# Mutating a nanobody against a death domain-containing protein

Target, a death domain-containing protein: MIGYLSERENVIEQIDVICLRLFDTWCETRSVTSLAYLMHCWPLIDSTTNALRRLGETMRELRRNHADQIDEYDFRALCEVADLIDELTLPRTVRLIAVAAEVPH

Starting nanobody, numbered sequentially along the chain: QVQLVESGGGMVQPGGSLRLSCAASGFTSDPPWMSWVRRAPGKGPEWVSYIIPKIDLTIYADSVKGRFTISRDNAKNTLYLQMNSLKPEDTALYYCARRDEETRRGFTYWGQGTQVTVSS

Predicted complex (target, then binder):
């Protein structure tokens, strides 16, 4: 147990690593709007489904409302966070449908 | 060995003021951010304010903008939250939080909390 993280804990750690990279990047570029979005929902105070959903919702709003201020690398990172959150929070059937819809043939 | 200790909470009437302090010890570097979080009775935690020293940025929840001010004293390794025009809905256990920049795992450290009660 001490030497291993659960699958859930591993996914939460991946989310945290990506968010920390975004934080560092946006500090360097002084991306205040992006930082404000991130810092309202991160770091996760707890790992509840509600906390994860709030993070995912906020990152989706950032992508939707401010896409012109987000470079391609950061945009892909935000999508990766969303996918990881879906893995933890959505029913398995819904996750499989969403993944299929996003993968081009 | 690392420790965060909040203080300055108490009971106050609506419209009153309090100043919370968070003394940090045992940390080896400046944090990338520090923040205040609150947990009201029967509710989940809520981020109240952040300070990001590297870019001199402060961020506030909409519910406290204009009433609360986050600041820090680097010499004393202490974070502050000045709370003015307090309302009953500000009643909560207030925690400070900071990240240790030196850990690759990105641990967020929390204090024990200090209680703020706003009632007539």
């Amino acid at each position: 147990m001490i030497g291993y993280l659960s699958e859930r804990e591993n996914v939460i750690e991946q989310i945290d690593v990506i968010c920390l990279r975004l934080f560092d990047t946006w500090c360097e570029t002084r991306s205040v709007t992006s930082l404000a979005y991130l810092m309202h929902c991160w770091p996760l105070i707890d790992s509840t489904t509600n906390a994860l959903r709030r993070l995912g919702e906020t990152m989706r709003e950032l992508r939707r409302n401010h896409a012109d201020q987000i470079d391609e690398y950061d945009f892909r990172a935000l999508c990766e966070v969303a996918d990881l959150i879906d893995e933890l929070t959505l029913p398995r059937t819904v996750r499989l449908i969403a993944v299929a819809a996003e993968v081009p043939h | 060995q690392v420790q965060l200790v909040e203080s300055g909470g108490g009971m106050v009437q609506p419209g009153g003021s309090l100043r919370l302090s968070c003394a940090a010890s045992g940390f080896t570097s400046d944090p990338p951010w520090m923040s205040w979080v609150r947990r009201a009775p029967g509710k989940g935690p809520e981020w109240v304010s952040y300070i990001i020293p590297k870019i001199d940025l402060t961020i506030y929840a909409d519910s406290v903008k204009g009433r609360f001010t986050i600041s820090r004293d680097n010499a004393k390794n202490t974070l502050y939250l000045q709370m003015n025009s307090l309302k009953p809905e500000d009643t909560a256990l207030y925690y400070c939080a900071r990240r240790d920049e030196e850990t690759r795992r990105g641990f967020t450290y929390w204090g024990q909390g200090t209680q703020v009660t706003v009632s007539s």

All structures and binding outcomes described here came from computational prediction, and none was measured.

1. The first mutant changed the binder's isoleucine 59 to leucine and threonine 108 to leucine, and was predicted to roughly match the starting sequence. In CDR2, either isomer at 59 lay against target Ala36 and Met39, while in CDR3 Leu108 gave up only a glancing contact with target Pro43. The start remained the parent sequence.

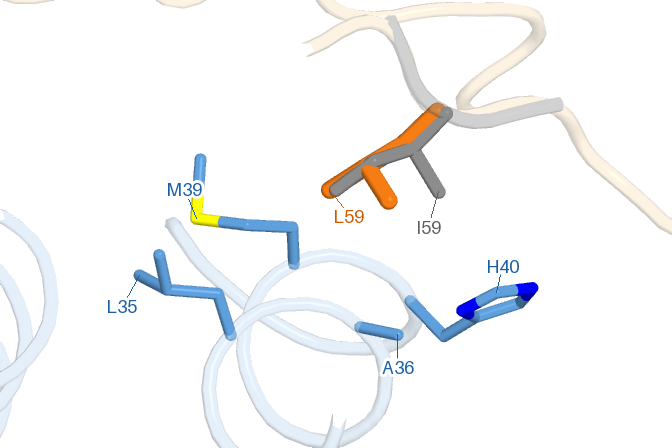
Isoleucine 59 to leucine near target Ala36 and Met39, with the old side chain gray, the new one orange and target residues blue. These views use one predicted model apiece and draw its polar contacts as dashes; only those that persist from model to model count as bonds in the text.

2. Mutating lysine 54 to glutamine and isoleucine 59 to tyrosine, both in CDR2, gave a poorer predicted binder. Neutral Gln54 lost the salt bridge to target Glu28, and the bulkier Tyr59 left target Ala36 and Met39, only grazing His40. Binder Trp47 and Tyr50 also lost hydrogen bonds to the target backbone.

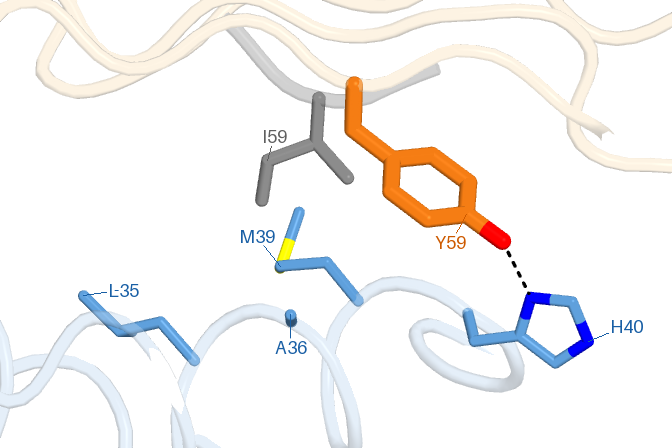
Isoleucine 59 to tyrosine near target Ala36, Met39 and His40.

3. With proline 32 to leucine in CDR1 and isoleucine 52 to valine in CDR2, modelled binding rose, and this became the parent sequence. The local contacts did not explain it: Leu32 only brushed target Leu20 and Phe23, and Val52 kept target Phe23 but lost Leu35. A new salt bridge from binder Arg104 to target Asp24 may have contributed.

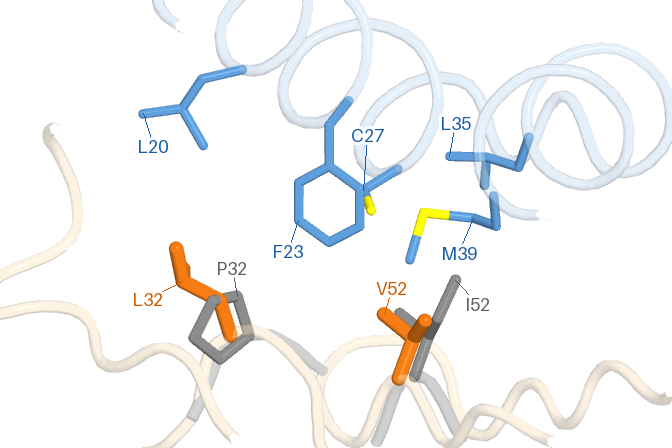
Proline 32 to leucine and isoleucine 52 to valine near target Leu20, Phe23 and Leu35.

4. The mutant combining leucine 32 to arginine, valine 52 to isoleucine, leucine 57 to phenylalanine and phenylalanine 107 to proline was predicted to bind better, and was carried forward. Arg32 lay along target Leu20 and Phe23 and took over the Asp24 salt bridge from binder Arg104. A long side chain with a positive tip plausibly suited this greasy patch beside an acid, though its effect was not isolated. Ile52 regained target Leu35, Phe57 in CDR2 kept target Val32 but lost Leu35, and position 107 in CDR3 made no lasting contact either way.

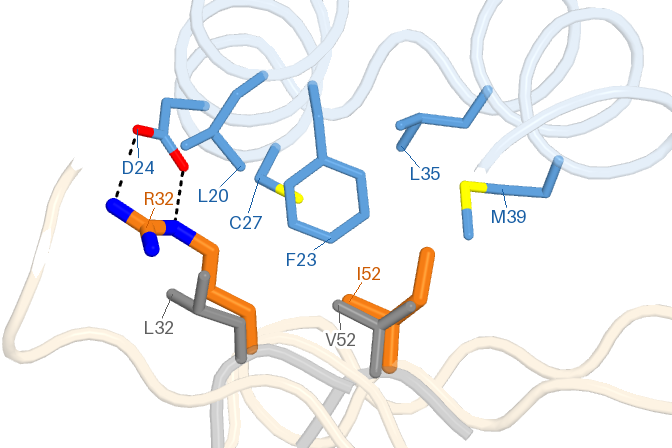
Leucine 32 to arginine and valine 52 to isoleucine near target Phe23, Asp24 and Leu35.

5. Once isoleucine 55 to tryptophan and arginine 104 to tyrosine were introduced, the computed interaction weakened sharply. In CDR2, Trp55 kept target Cys27, reached Glu28 and traded packing against Arg30 for a backbone hydrogen bond, while Tyr104 settled onto target Leu20. However, binder Ile59 lost target Met39 and binder Arg99 lost Leu20, so the new rings may have displaced more useful contacts.

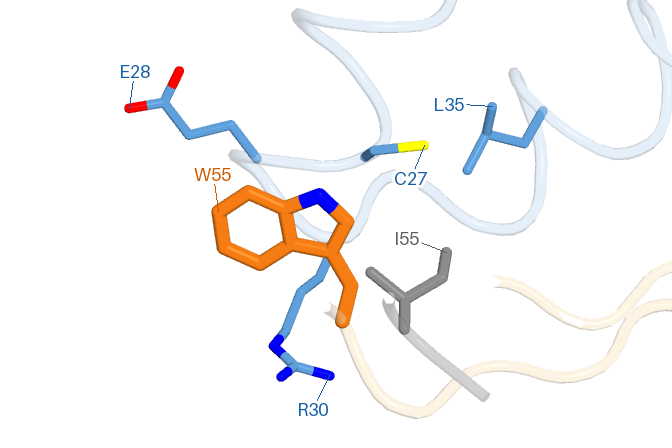
Isoleucine 55 to tryptophan near target Cys27, Glu28 and Arg30.

6. Under arginine 32 to tyrosine, lysine 54 to histidine, phenylalanine 57 to tryptophan and arginine 104 to valine, predicted affinity fell steeply. Tyr32 held target Asp24 by a hydrogen bond instead of a salt bridge and left Leu20 and Phe23. His54 made no stable contact, and Val104 only skimmed target Leu20. Broader packing by Trp57 and a new salt bridge from binder Arg39 to target Asp46 evidently did not compensate.

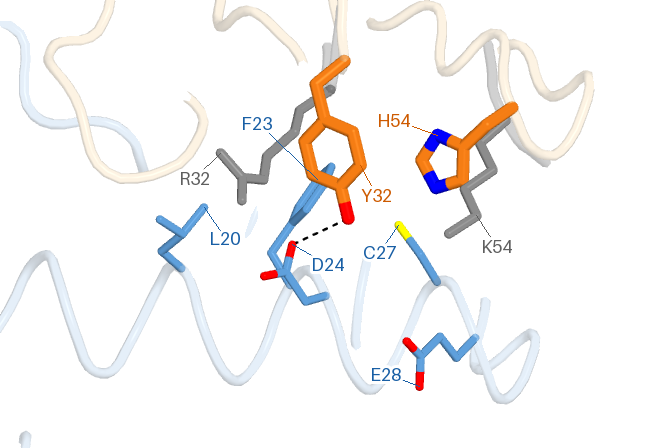
Arginine 32 to tyrosine and lysine 54 to histidine near target Phe23, Asp24 and Glu28.

7. The CDR3 pair arginine 104 to serine and arginine 105 to glycine outperformed the parent sequence in the prediction and replaced it. Ser104 lost a faint contact with target Leu20, and Gly105 gave up a salt bridge to target Glu13, merely grazing Leu20. The contacts did not explain the gain; perhaps smaller residues let the loop settle more easily.

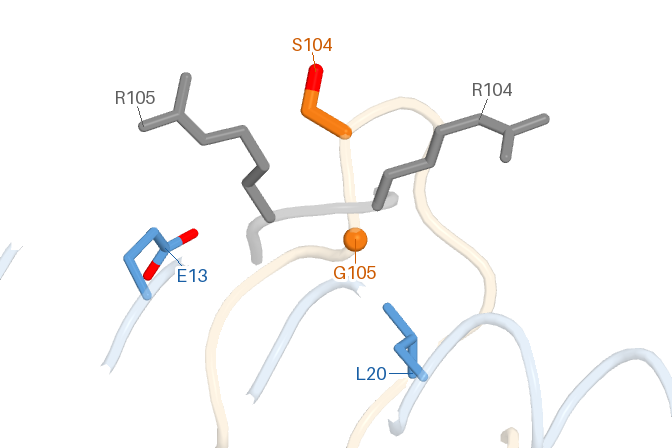
Arginine 104 to serine and arginine 105 to glycine near target Glu13 and Leu20.

8. Reverting phenylalanine 57 to leucine and glycine 105 to arginine made a poorer predicted binder. Leu57 added target Leu35 to its Val32 contact, while Arg105 approached target Glu13 without restoring the salt bridge. This was consistent with a preference for glycine at 105, although either reversion could have been responsible.

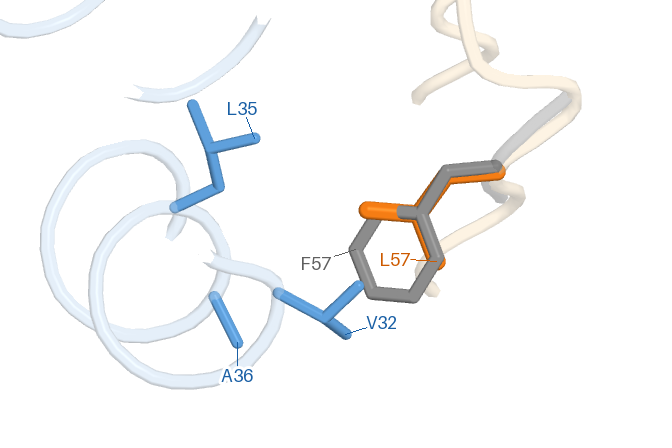
Phenylalanine 57 to leucine near target Val32 and Leu35.

9. With proline 31 to alanine, arginine 32 to tyrosine, lysine 54 to serine and phenylalanine 57 to leucine, modelled binding dropped heavily. The nanobody could not be placed reliably, so its new contacts were unknown. In the parent sequence, Pro31 in CDR1 had made no lasting contact, whereas Arg32 and Lys54 had paired with target Asp24 and Glu28, and Phe57 had covered target Val32.

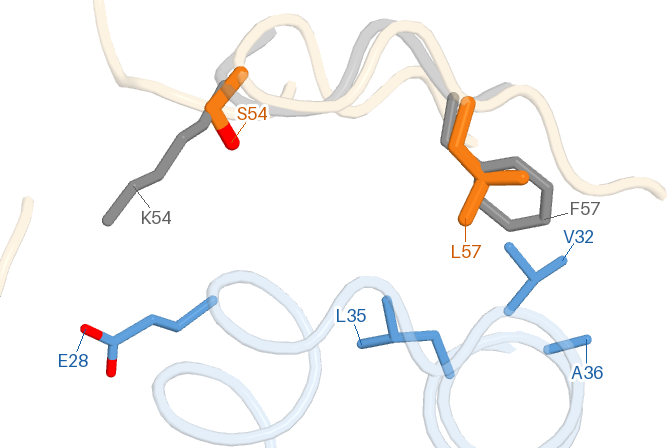
Phenylalanine 57 to leucine and lysine 54 to serine near target Glu28 and Val32.

10. The mutant carrying arginine 32 to tyrosine and, in CDR3, arginine 99 to isoleucine was expected to bind far worse. Again no dependable binding geometry emerged. The arginines had paired with target Asp24 and Asp16, respectively, and both had leaned on Leu20, so removing them probably loosened the hold on that helix.

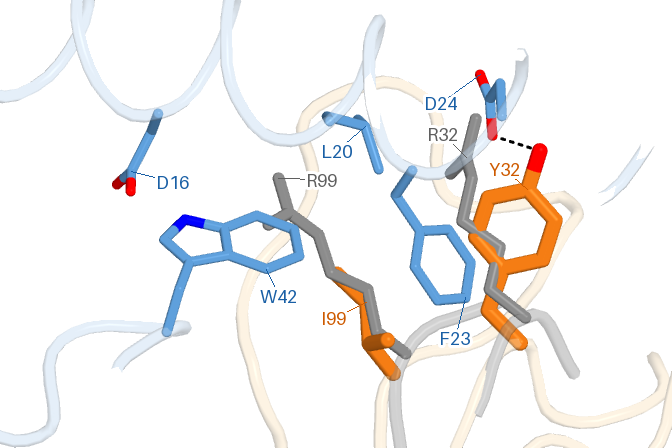
Arginine 32 to tyrosine and arginine 99 to isoleucine near target Asp16, Leu20 and Asp24.

11. After arginine 32 to tyrosine and isoleucine 55 to leucine went in, the computed interaction weakened greatly. Tyr32 rested against target Phe23 and Cys27 and hydrogen-bonded to Asp24, but offered no countercharge. Leu55 kept target Arg30 and lost Cys27. Binder Arg99, though unchanged, also lost its salt bridge to target Asp16.

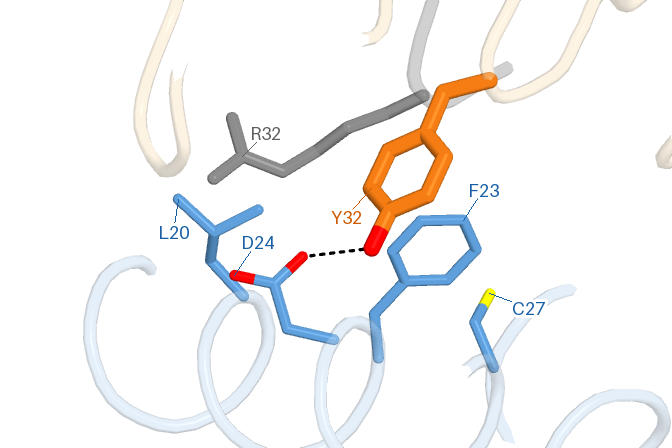
Arginine 32 to tyrosine near target Phe23, Asp24 and Cys27.

12. Under arginine 32 to glutamine and arginine 99 to glutamate, predicted affinity went far down. The modelled complex was too uncertain to read. Both positive partners of target Asp24 and Asp16 were gone, and a carboxylate at 99 would presumably have repelled Asp16.

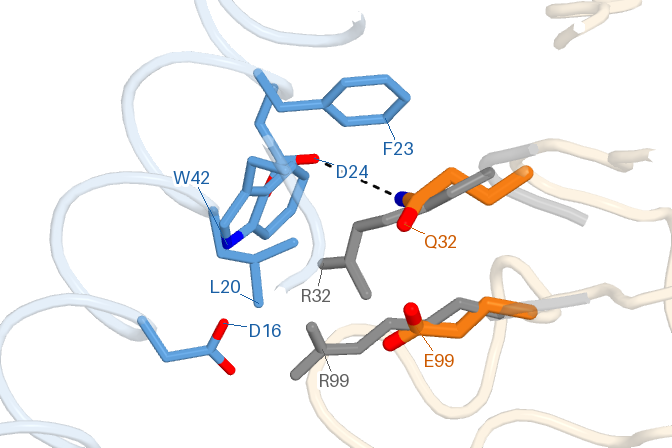
Arginine 32 to glutamine and arginine 99 to glutamate near target Asp16 and Asp24.

13. Arginine 32 to tyrosine with isoleucine 52 to valine was predicted to fall far short of the parent sequence. Tyr32 retained target Leu20 and Phe23, but a hydrogen bond replaced the Asp24 salt bridge. Val52 exchanged target Leu35 for Met39. Since valine had been accommodated in mutant 3, the missing charge seemed the likelier cause.

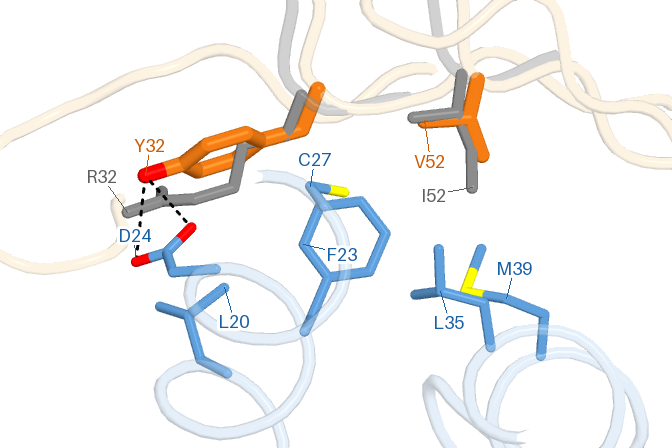
Arginine 32 to tyrosine and isoleucine 52 to valine near target Phe23, Asp24 and Met39.

14. Changing arginine 32 to glutamate and isoleucine 59 to valine produced a much poorer predicted binder. Glu32 stayed on target Phe23 but put a negative charge beside Asp24, probably a repulsive pairing. The shorter Val59 shifted from target Met39 to Ala36, and binder Lys54 and Arg99 both lost their salt bridges.

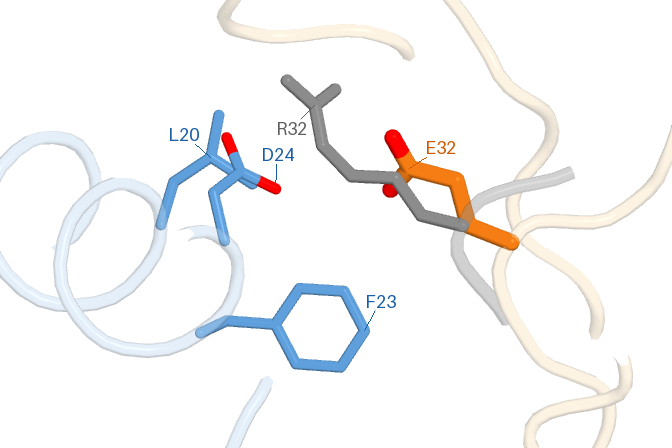
Arginine 32 to glutamate near target Leu20, Phe23 and Asp24.

15. With arginine 32 to lysine and isoleucine 52 to leucine, modelled binding dropped sharply. Yet Lys32 preserved the packing and the salt bridge to target Asp24, and Leu52 still met target Phe23 and Leu35. Framework Trp47 moved its hydrogen bond from the backbone of target His40 to Pro43. These contacts gave no clear explanation, though side-chain shape at either mutated position may have mattered.

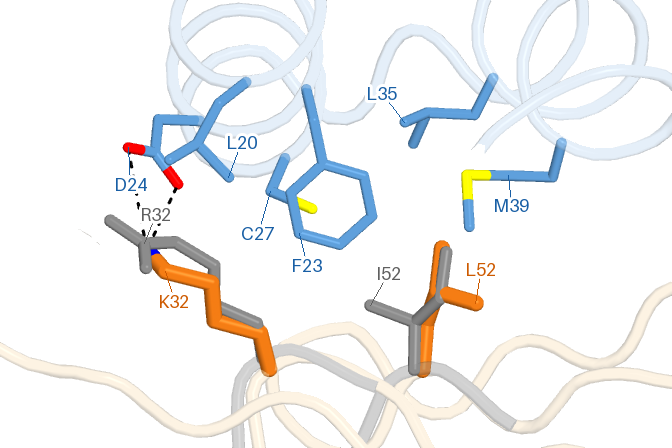
Arginine 32 to lysine and isoleucine 52 to leucine near target Phe23, Asp24 and Leu35.

16. The mutant with arginine 32 to glutamine and arginine 99 to alanine was computed to bind far worse. Gln32 kept target Phe23 and hydrogen-bonded to Asp24, while the small Ala99 no longer engaged the target. Neither retained a salt bridge or the contact with target Leu20, suggesting that losing the arginines was costly even without adding a negative charge.

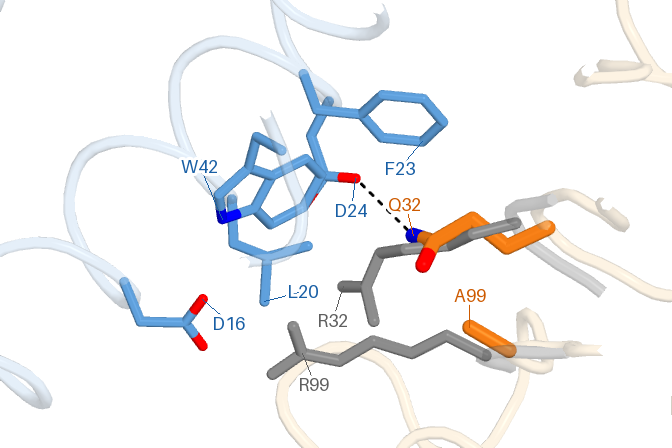
Arginine 32 to glutamine and arginine 99 to alanine near target Asp16, Leu20 and Asp24.

17. Once arginine 32 to leucine and tyrosine 50 to tryptophan were introduced, the predicted interaction became much weaker. Leu32 kept only target Phe23. In CDR2, Trp50 retained target Met39 and Pro43, adding Trp42 and a hydrogen bond to the Met39 backbone. Any benefit from the larger ring may have been masked by the loss at 32.

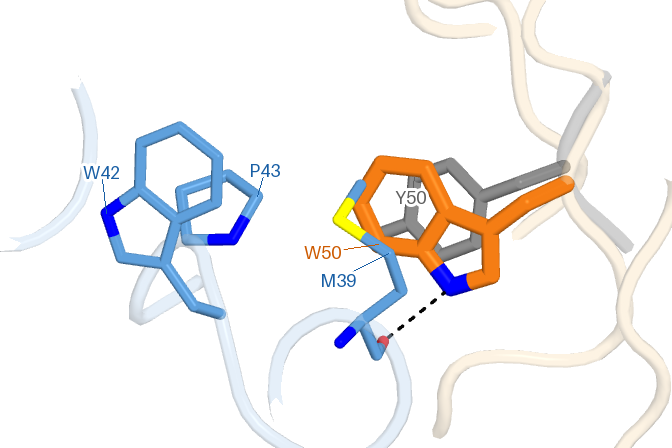
Tyrosine 50 to tryptophan near target Met39, Trp42 and Pro43.

18. Under arginine 32 to serine, phenylalanine 57 to tyrosine, isoleucine 59 to leucine and glycine 105 to valine, expected affinity fell steeply. Ser32 touched target Phe23 but lost Leu20 and Asp24. Tyr57 stayed on target Val32, Leu59 spread across target Ala36, Met39 and His40, and Val105 reached target Val17 and Leu20. The extra hydrophobic contact apparently could not replace the arginine.

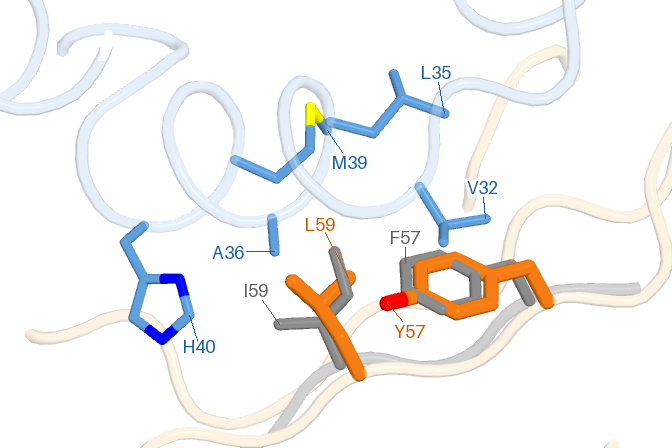
Isoleucine 59 to leucine and phenylalanine 57 to tyrosine near target Val32, Ala36 and Met39.

The best design was mutant 7, predicted to bind far better than the start, with a confidently modelled interface. It carried Arg32, Phe57, Ser104, Gly105 and Pro107 as its changes.

Final sequence: QVQLVESGGGMVQPGGSLRLSCAASGFTSDPRWMSWVRRAPGKGPEWVSYIIPKIDFTIYADSVKGRFTISRDNAKNTLYLQMNSLKPEDTALYYCARRDEETSGGPTYWGQGTQVTVSS

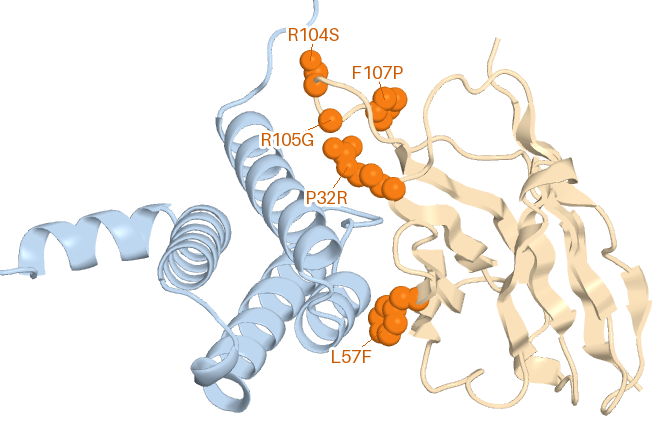
The final complex, with the target pale blue, the binder pale orange and side chains that differ from the start as orange spheres.

The predictions favored a binder that covered the target's hydrophobic helical surface and met the neighboring acids with positive side chains: Arg32 at target Asp24, Arg99 at Asp16 and Lys54 at Glu28. The evidence was strongest for Arg32, which also covered target Leu20 and Phe23. Every mutant that replaced it fared far worse, even with lysine, although each carried other mutations too.

Around these charges, the favored design used aliphatic and aromatic side chains. Binder Trp33 and Ile52 lay on target Phe23, binder Tyr50 and Ile59 on target Met39, Ile55 on target Cys27 and Phe57 on target Val32. From the framework, Trp47 held target His40, and Val37 and Pro45 met target Ile45. Small residues were favored as a pair at binder 104 and 105. The predictions argued against neutral or acidic residues at 32 and 99, and against adding bulk at 55 or 59 at the expense of existing contacts.